The starting design is a nanobody directed at the RNA-binding protein KhpA from an unclassified Candidatus Dependentiae bacterium, possibly just one domain of that protein.

Target sequence: MIKDLVEYTIKKIVEEPEKVSVIETQEGKRIVLEVRVASVDVGKVIGKEGRTIKALRNMVSALSEKDSEFLLDVVEAK

Starting nanobody: QVQLAESGGGLVQAGGSLRLSCAASGRDFIPLALGWFRQAPGKERDFVAGIRVFSGRTYYADSVKGRFTITRDNYKNTLYLQMDSLKPEDTAVYYCKGKYYDLSDKRVFDVWGQGTLVTVSS

Co-folded model of the target and the binder:
Amino acid sequence: MIKDLVEYTIKKIVEEPEKVSVIETQEGKRIVLEVRVASVDVGKVIGKEGRTIKALRNMVSALSEKDSEFLLDVVEAK
Amino acid sequence: QVQLAESGGGLVQAGGSLRLSCAASGRDFIPLALGWFRQAPGKERDFVAGIRVFSGRTYYADSVKGRFTITRDNYKNTLYLQMDSLKPEDTAVYYCKGKYYDLSDKRVFDVWGQGTLVTVSS
């Protein structure tokens, strides 16, 4: 659910939405969301001064349960 | 451009400890992932440990789990590898590797350091 929202949001801001995927991995109490985008789109996910990736973290935090920890990574899709 | 410089290698007895450092220099880049690799004589370069910059998530080769710890100092732009309980099998040239986003070219790229030799004696 949070994974799908992150994926939808990223697809709206990138140049190559067809290359966007979000991979969720459970690591104990942590949930890792790996945001995969085309190389040209990595900067769009980060945003100027990191503003976009911080906003994504805030959105995920606001939607998560109190004791859950979500982590975001940004990687280049192959 | 980014340049990586490793330091901290040397000769140590089995059971001993070393701390490797990797200093990144340059401008107009954002680190994405950083790691350590090693190459023993006559062997291929093998993954040792890695860290994802935004999440802080760490990864270790099975052969070093519990003995090696990767950390990063964001302020100093420096990557570390703490190596404890060293074995002769850990003898290798250790390389720092970084994956970066180039703010000027708007592309992802990889950089390798020059390597630092670690020798573990019996």

Residues are numbered sequentially along each chain, without an antibody numbering scheme. All structures and binding outcomes here are computed, and none has been measured.

The binder's CDR1 rests Ile30 on target Ile46 and Leu32 on target Val42. In CDR2, Phe54 lies against target Ile46 and Ile53, while Arg52, Ser55 and Arg57 make polar contacts with the target's strand residues Glu34, Asp73 and Glu27, respectively. In CDR3, Tyr101 covers target Val42 and Gly43, and Val108 touches target Val42 and Glu76 while its backbone hydrogen-bonds to target Ser39.

Each step mutates the parent, meaning the best design so far. All mutations are in the binder.

## Step 1: R52Y and Y59H

With R52Y and Y59H, predicted binding moves neither up nor down appreciably. Tyr52 still touches target Asp73 but cannot keep arginine's salt bridge to Glu34, and His59 only grazes target Glu27. Binder Arg57 gains a salt bridge to target Asp73, which may compensate. The parent stays.

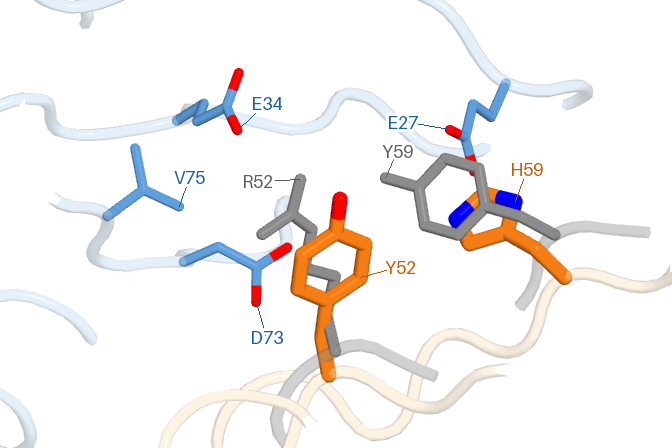
R52Y and Y59H with target Glu27, Glu34 and Asp73, showing old side chains in gray, new ones in orange and target residues in blue. Each close-up shows one of several predicted models, with close polar atoms joined by dashes; the description keeps to bonds found in a majority of the models.

## Step 2: L34M

On this prediction, L34M makes binding essentially no different. Neither side chain at this CDR1 position has a lasting contact with the target, and the mutation is dropped.

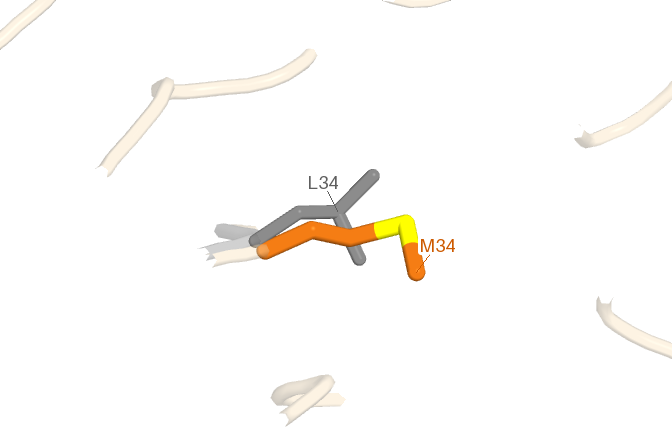
L34M, with no target residue near enough to draw.

## Step 3: Y101L and V108I

The binder bearing Y101L and V108I is predicted to engage the target far less tightly than the parent. The model cannot place it reliably, so its contacts are unknown. Both original residues touch target Val42, and reshaping them together may spoil that fit. Neither mutation is kept.

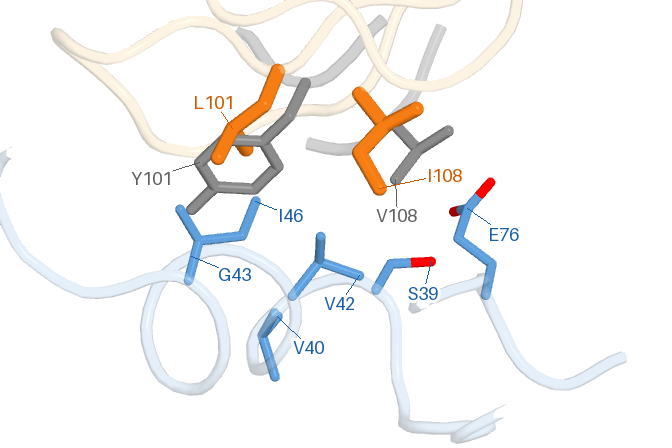
Y101L and V108I with target Ser39, Val42, Gly43 and Glu76.

## Step 4: F54D, S55I and V108I

Once F54D, S55I and V108I are introduced, the modelled interaction weakens sharply, and no dependable binding geometry emerges. Asp54 would bring a charge to target Ile46 and Ile53, and Ile55 lacks serine's hydroxyl for bonding to target Asp73. The individual effects cannot be separated, and all three are discarded.

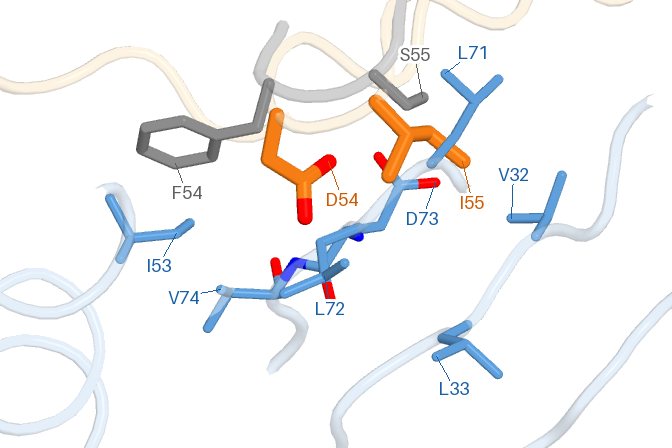
F54D and S55I, overlaid on the parent's pose, with target Ile53, Leu71 and Asp73.

## Step 5: L32Y, F54V and S55E

For the L32Y, F54V and S55E variant, predicted binding strength shrinks greatly, and the placement is uncertain. Tyr32 might crowd target Val42, Val54 offers less hydrophobic surface, and Glu55 could repel target Asp73. Any of these might be responsible, and the parent stands.

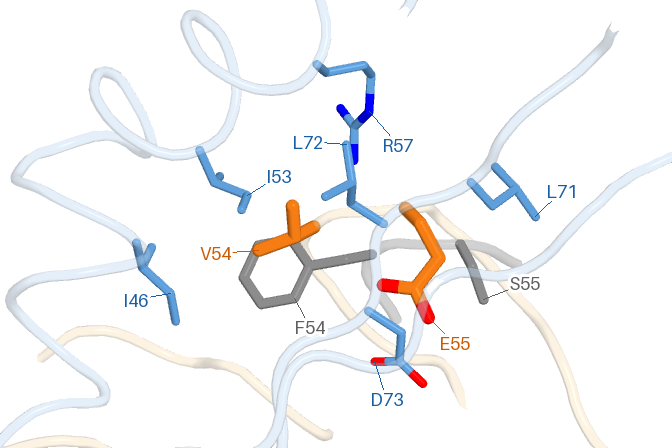
F54V and S55E with target Ile46, Ile53, Leu71 and Asp73.

## Step 6: F54I

Per the model, binding moves upward after F54I. Ile54 in CDR2 keeps the contact with target Ile46, exchanges Ile53 for Val74, and gains a backbone hydrogen bond to the target's Arg57. A smaller but still hydrophobic side chain may let the loop settle into that bond. This variant becomes the parent.

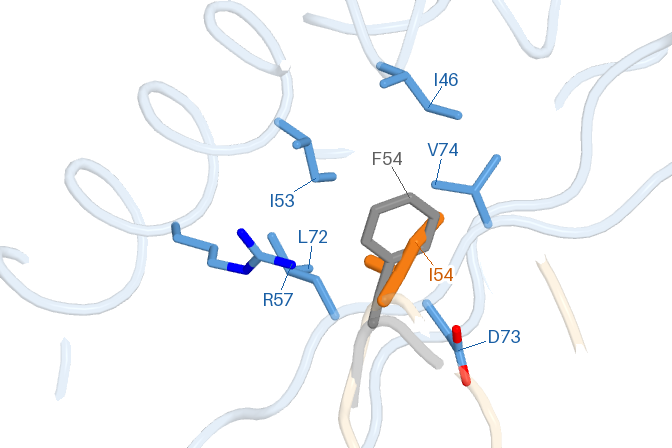
F54I with target Ile46, Ile53, Arg57 and Val74.

## Step 7: F109Y

F109Y is expected to leave binding about the same. Neither ring at this CDR3 position steadily touches the target. Nearby, binder Lys106 gains contact with target Val40 while binder Val108 lets go of Ser39 and Val42. The parent is retained.

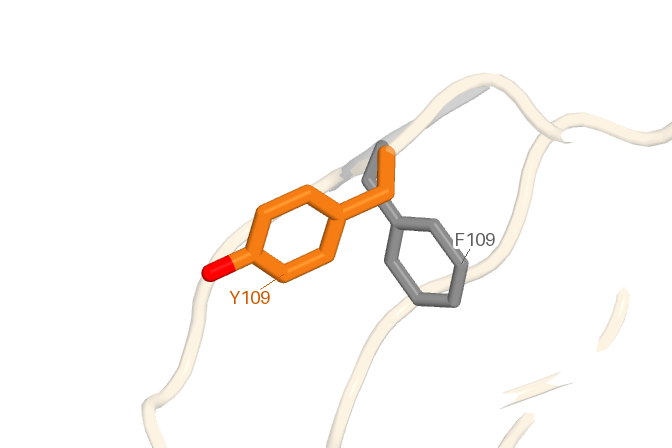
F109Y, with no target residue close enough to show.

## Step 8: L32R

With L32R, the binder is predicted to engage the target far less tightly, and its position cannot be trusted. Leu32 in CDR1 lies against target Val42, a nonpolar surface that probably has little to offer a long, charged arginine. Leucine stays.

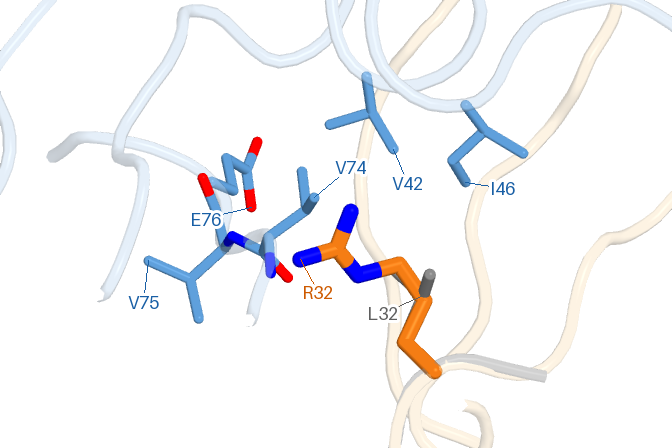
L32R, superimposed on the parent's pose, with target Val42, Ile46 and Val74.

## Step 9: P31A

Once P31A is introduced, the computed interaction persists nearly unaltered. Neither residue holds a target contact, so CDR1 seems to tolerate losing proline's rigidity. The mutation is not carried forward.

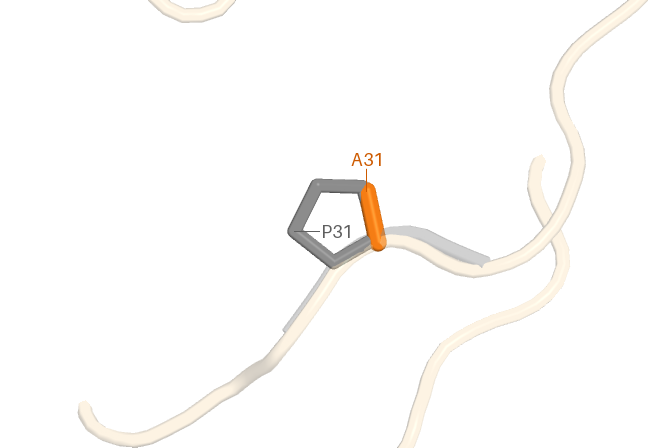
P31A, with no target residue within drawing range.

## Step 10: Y101A

For the Y101A variant, predicted binding strength shrinks. Where tyrosine covers target Val42 and Gly43, alanine merely brushes Val42, and binder Val108 loses its hydrogen bond to Ser39. Binder Lys106 gains contacts with target Glu15 and Val40, apparently too little to replace the ring. Tyrosine stays.

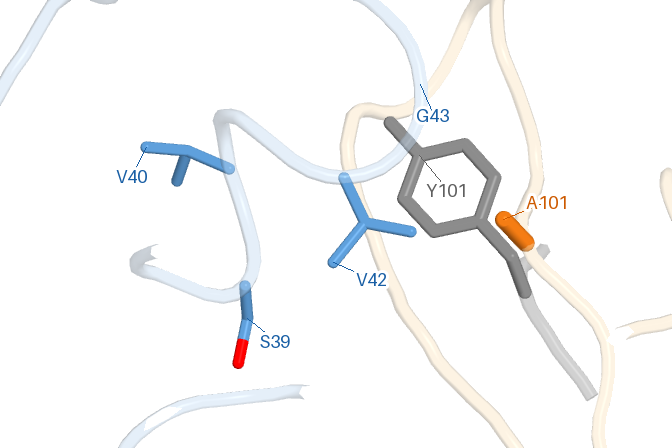
Y101A with target Ser39, Val40, Val42 and Gly43.

## Step 11: Y101L

Modelled binding moves downward after Y101L alone. Leucine reaches target Gly43 but not Val42, and the binder's Ile30 and Val108 lose their links to target Ile46 and Ser39, respectively. New contacts with target Val75 and Glu76 do not make up the difference. Glycine leaves the helix backbone exposed, which may suit a flat ring better than a branched chain. The parent is unchanged.

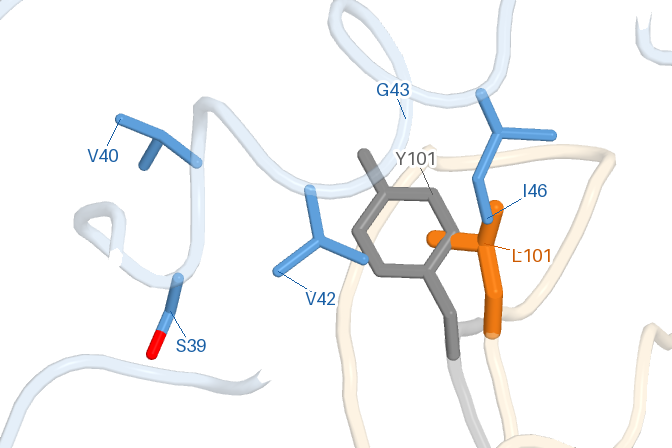
Y101L with target Val42, Gly43 and Ile46.

## Step 12: S55L and K106R

On this prediction, S55L and K106R together make binding stronger. Leu55 gives up serine's hydrogen bond to target Asp73 but spreads across Val32, Leu71 and Asp73 on the strands. Lys106 only skims target Ser39 and Val40, whereas Arg106 forms a salt bridge with Glu15, rests on Val40 and hydrogen-bonds to its backbone. These gains seem to outweigh a few lost CDR2 contacts and the nearby positive charge of target Lys44. Either mutation could account for the improvement, and both enter the new parent.

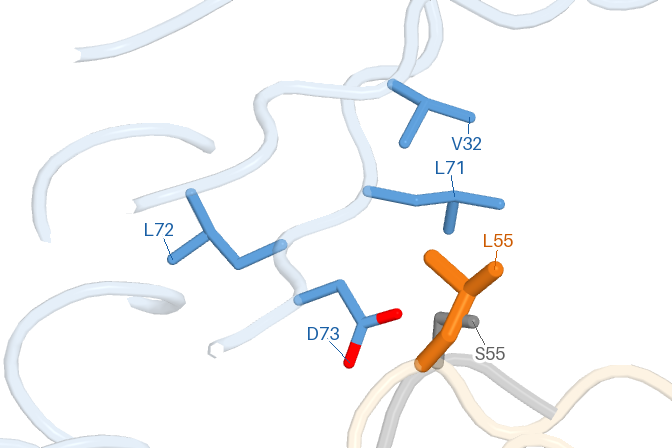
S55L with target Val32, Leu71, Leu72 and Asp73.

## Step 13: Y101P

The binder bearing Y101P is expected to engage the target far less tightly, and the model finds no convincing placement. In this parent, Tyr101 covers target Val42 and Gly43 and also hydrogen-bonds to the Val40 backbone. Proline removes the aromatic ring and may distort CDR3 as well. It is rejected.

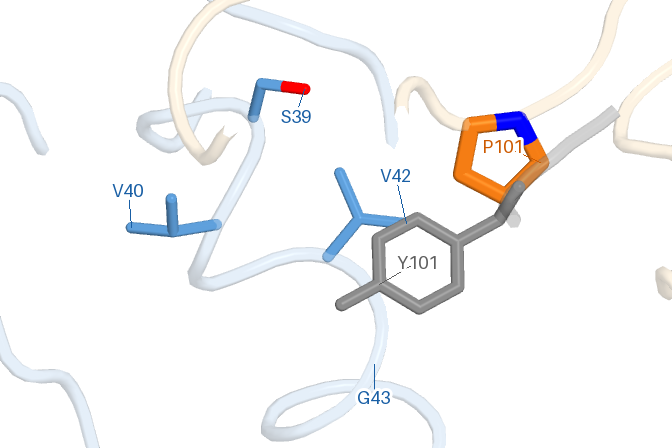
Y101P, laid over the parent's pose, with target Val40, Val42 and Gly43.

## Step 14: D105A

With D105A, the predicted interaction persists much as before. Neither residue at this CDR3 position has a steady target partner, so the charge appears dispensable. The parent stays.

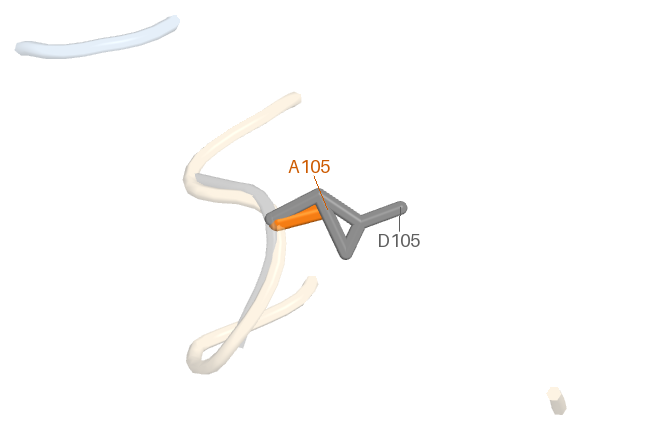
D105A, with no target residue near enough to appear.

## Step 15: P31V and F109Y

For the P31V and F109Y variant, computed binding strength holds roughly level. Neither position has a stable target contact before or after, although binder Val108 loses its bond to target Ser39, as with F109Y alone. The pair is set aside.

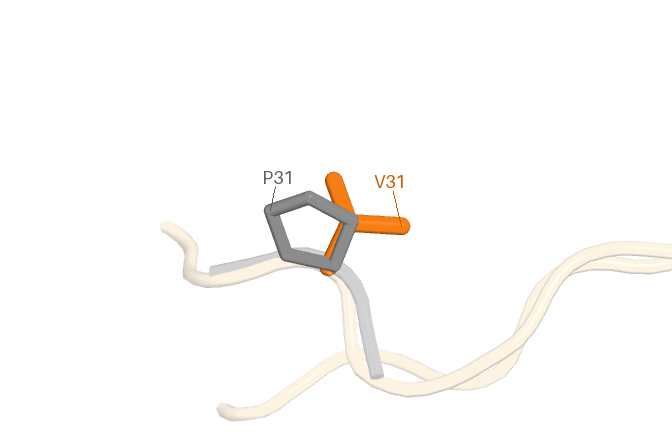
P31V, with no target residue close enough to draw.

## Step 16: P31V, L103T and S104N

Per the model, binding moves upward after P31V, L103T and S104N. None of these positions steadily touches the target in either design, so contacts do not explain the gain. An effect on loop shape is possible, but no single mutation can be credited. All three pass into the new parent.

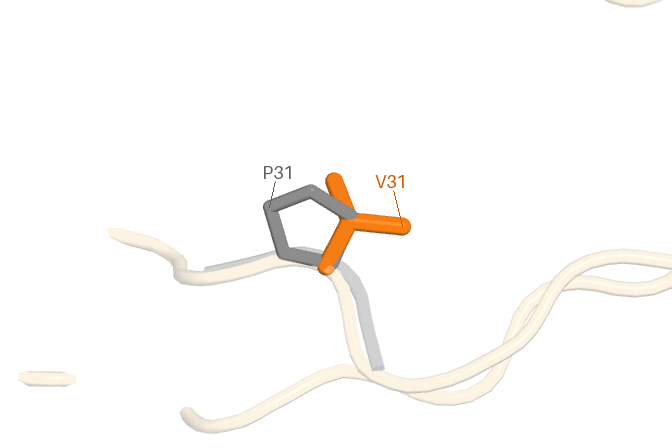
P31V, with no target residue in range to be shown.

## Step 17: I30V, R52H and Y101F

I30V, R52H and Y101F are predicted to make binding far weaker, leaving no reliable bound structure. Val30 has less reach toward target Ile46, His52 is unlikely to keep arginine's salt bridges to target Glu34 and Asp73, and Phe101 lacks a hydroxyl that could bond to the target's Val40 backbone. Their shares of the loss are unknown, and the parent stands.

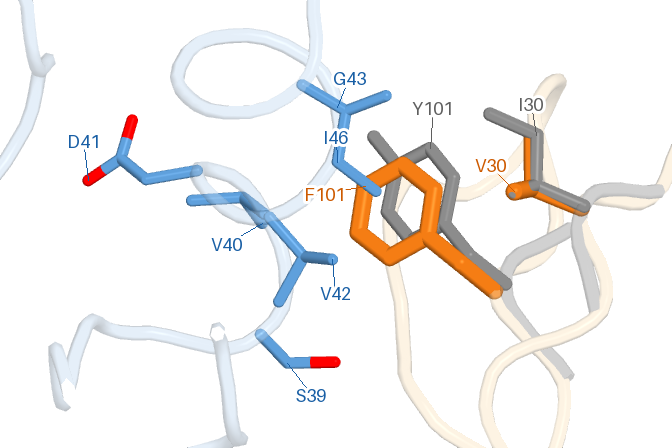
I30V and Y101F, overlaid on the parent's pose, with target Val40, Val42, Gly43 and Ile46.

## The final design

The best design comes from step 16 and carries P31V, F54I, S55L, L103T, S104N and K106R. It is predicted to bind far better than the start, with a confidently modelled interface.

Final nanobody: QVQLAESGGGLVQAGGSLRLSCAASGRDFIVLALGWFRQAPGKERDFVAGIRVILGRTYYADSVKGRFTITRDNYKNTLYLQMDSLKPEDTAVYYCKGKYYDTNDRRVFDVWGQGTLVTVSS

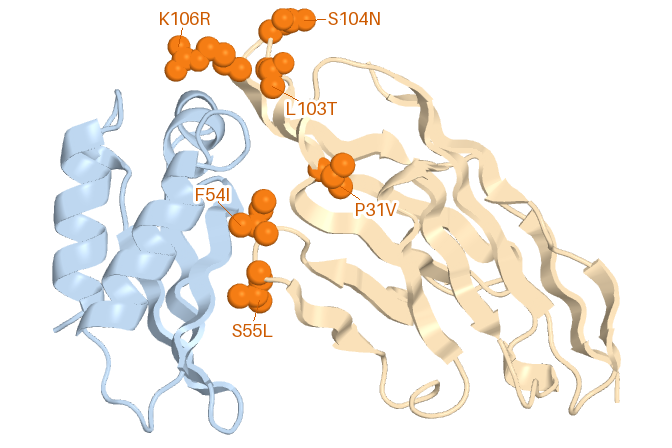
The final complex, with the target pale blue, the binder pale orange and side chains that differ from the start as orange spheres.

## What this target wants

On the target's helical patch, the predictions favor hydrophobic cover: binder Ile30 on Ile46, binder Leu32 and Val108 on Val42, and especially binder Tyr101 across Val42 and Gly43. Binder Arg106 extends this patch to target Val40 and Glu15.

Along the strands, they favor aliphatic side chains flanked by positive charge. Binder Ile54 improves on phenylalanine and bonds through its backbone to target Arg57. Binder Leu55, adopted together with Arg106, covers target Val32, Leu71, Leu72 and Asp73. Binder Arg52 pairs with target Glu34 and Asp73, though its replacement is tolerated in one double mutant, while binder Arg57 and Tyr59 meet target Glu27.

The predictions argue against arginine at binder position 32 and alanine, leucine or proline at 101. Acidic residues at 54 or 55 are also suspect, although they appear only in combinations. Single changes away from the interface, at 31, 34, 105 and 109, make little predicted difference.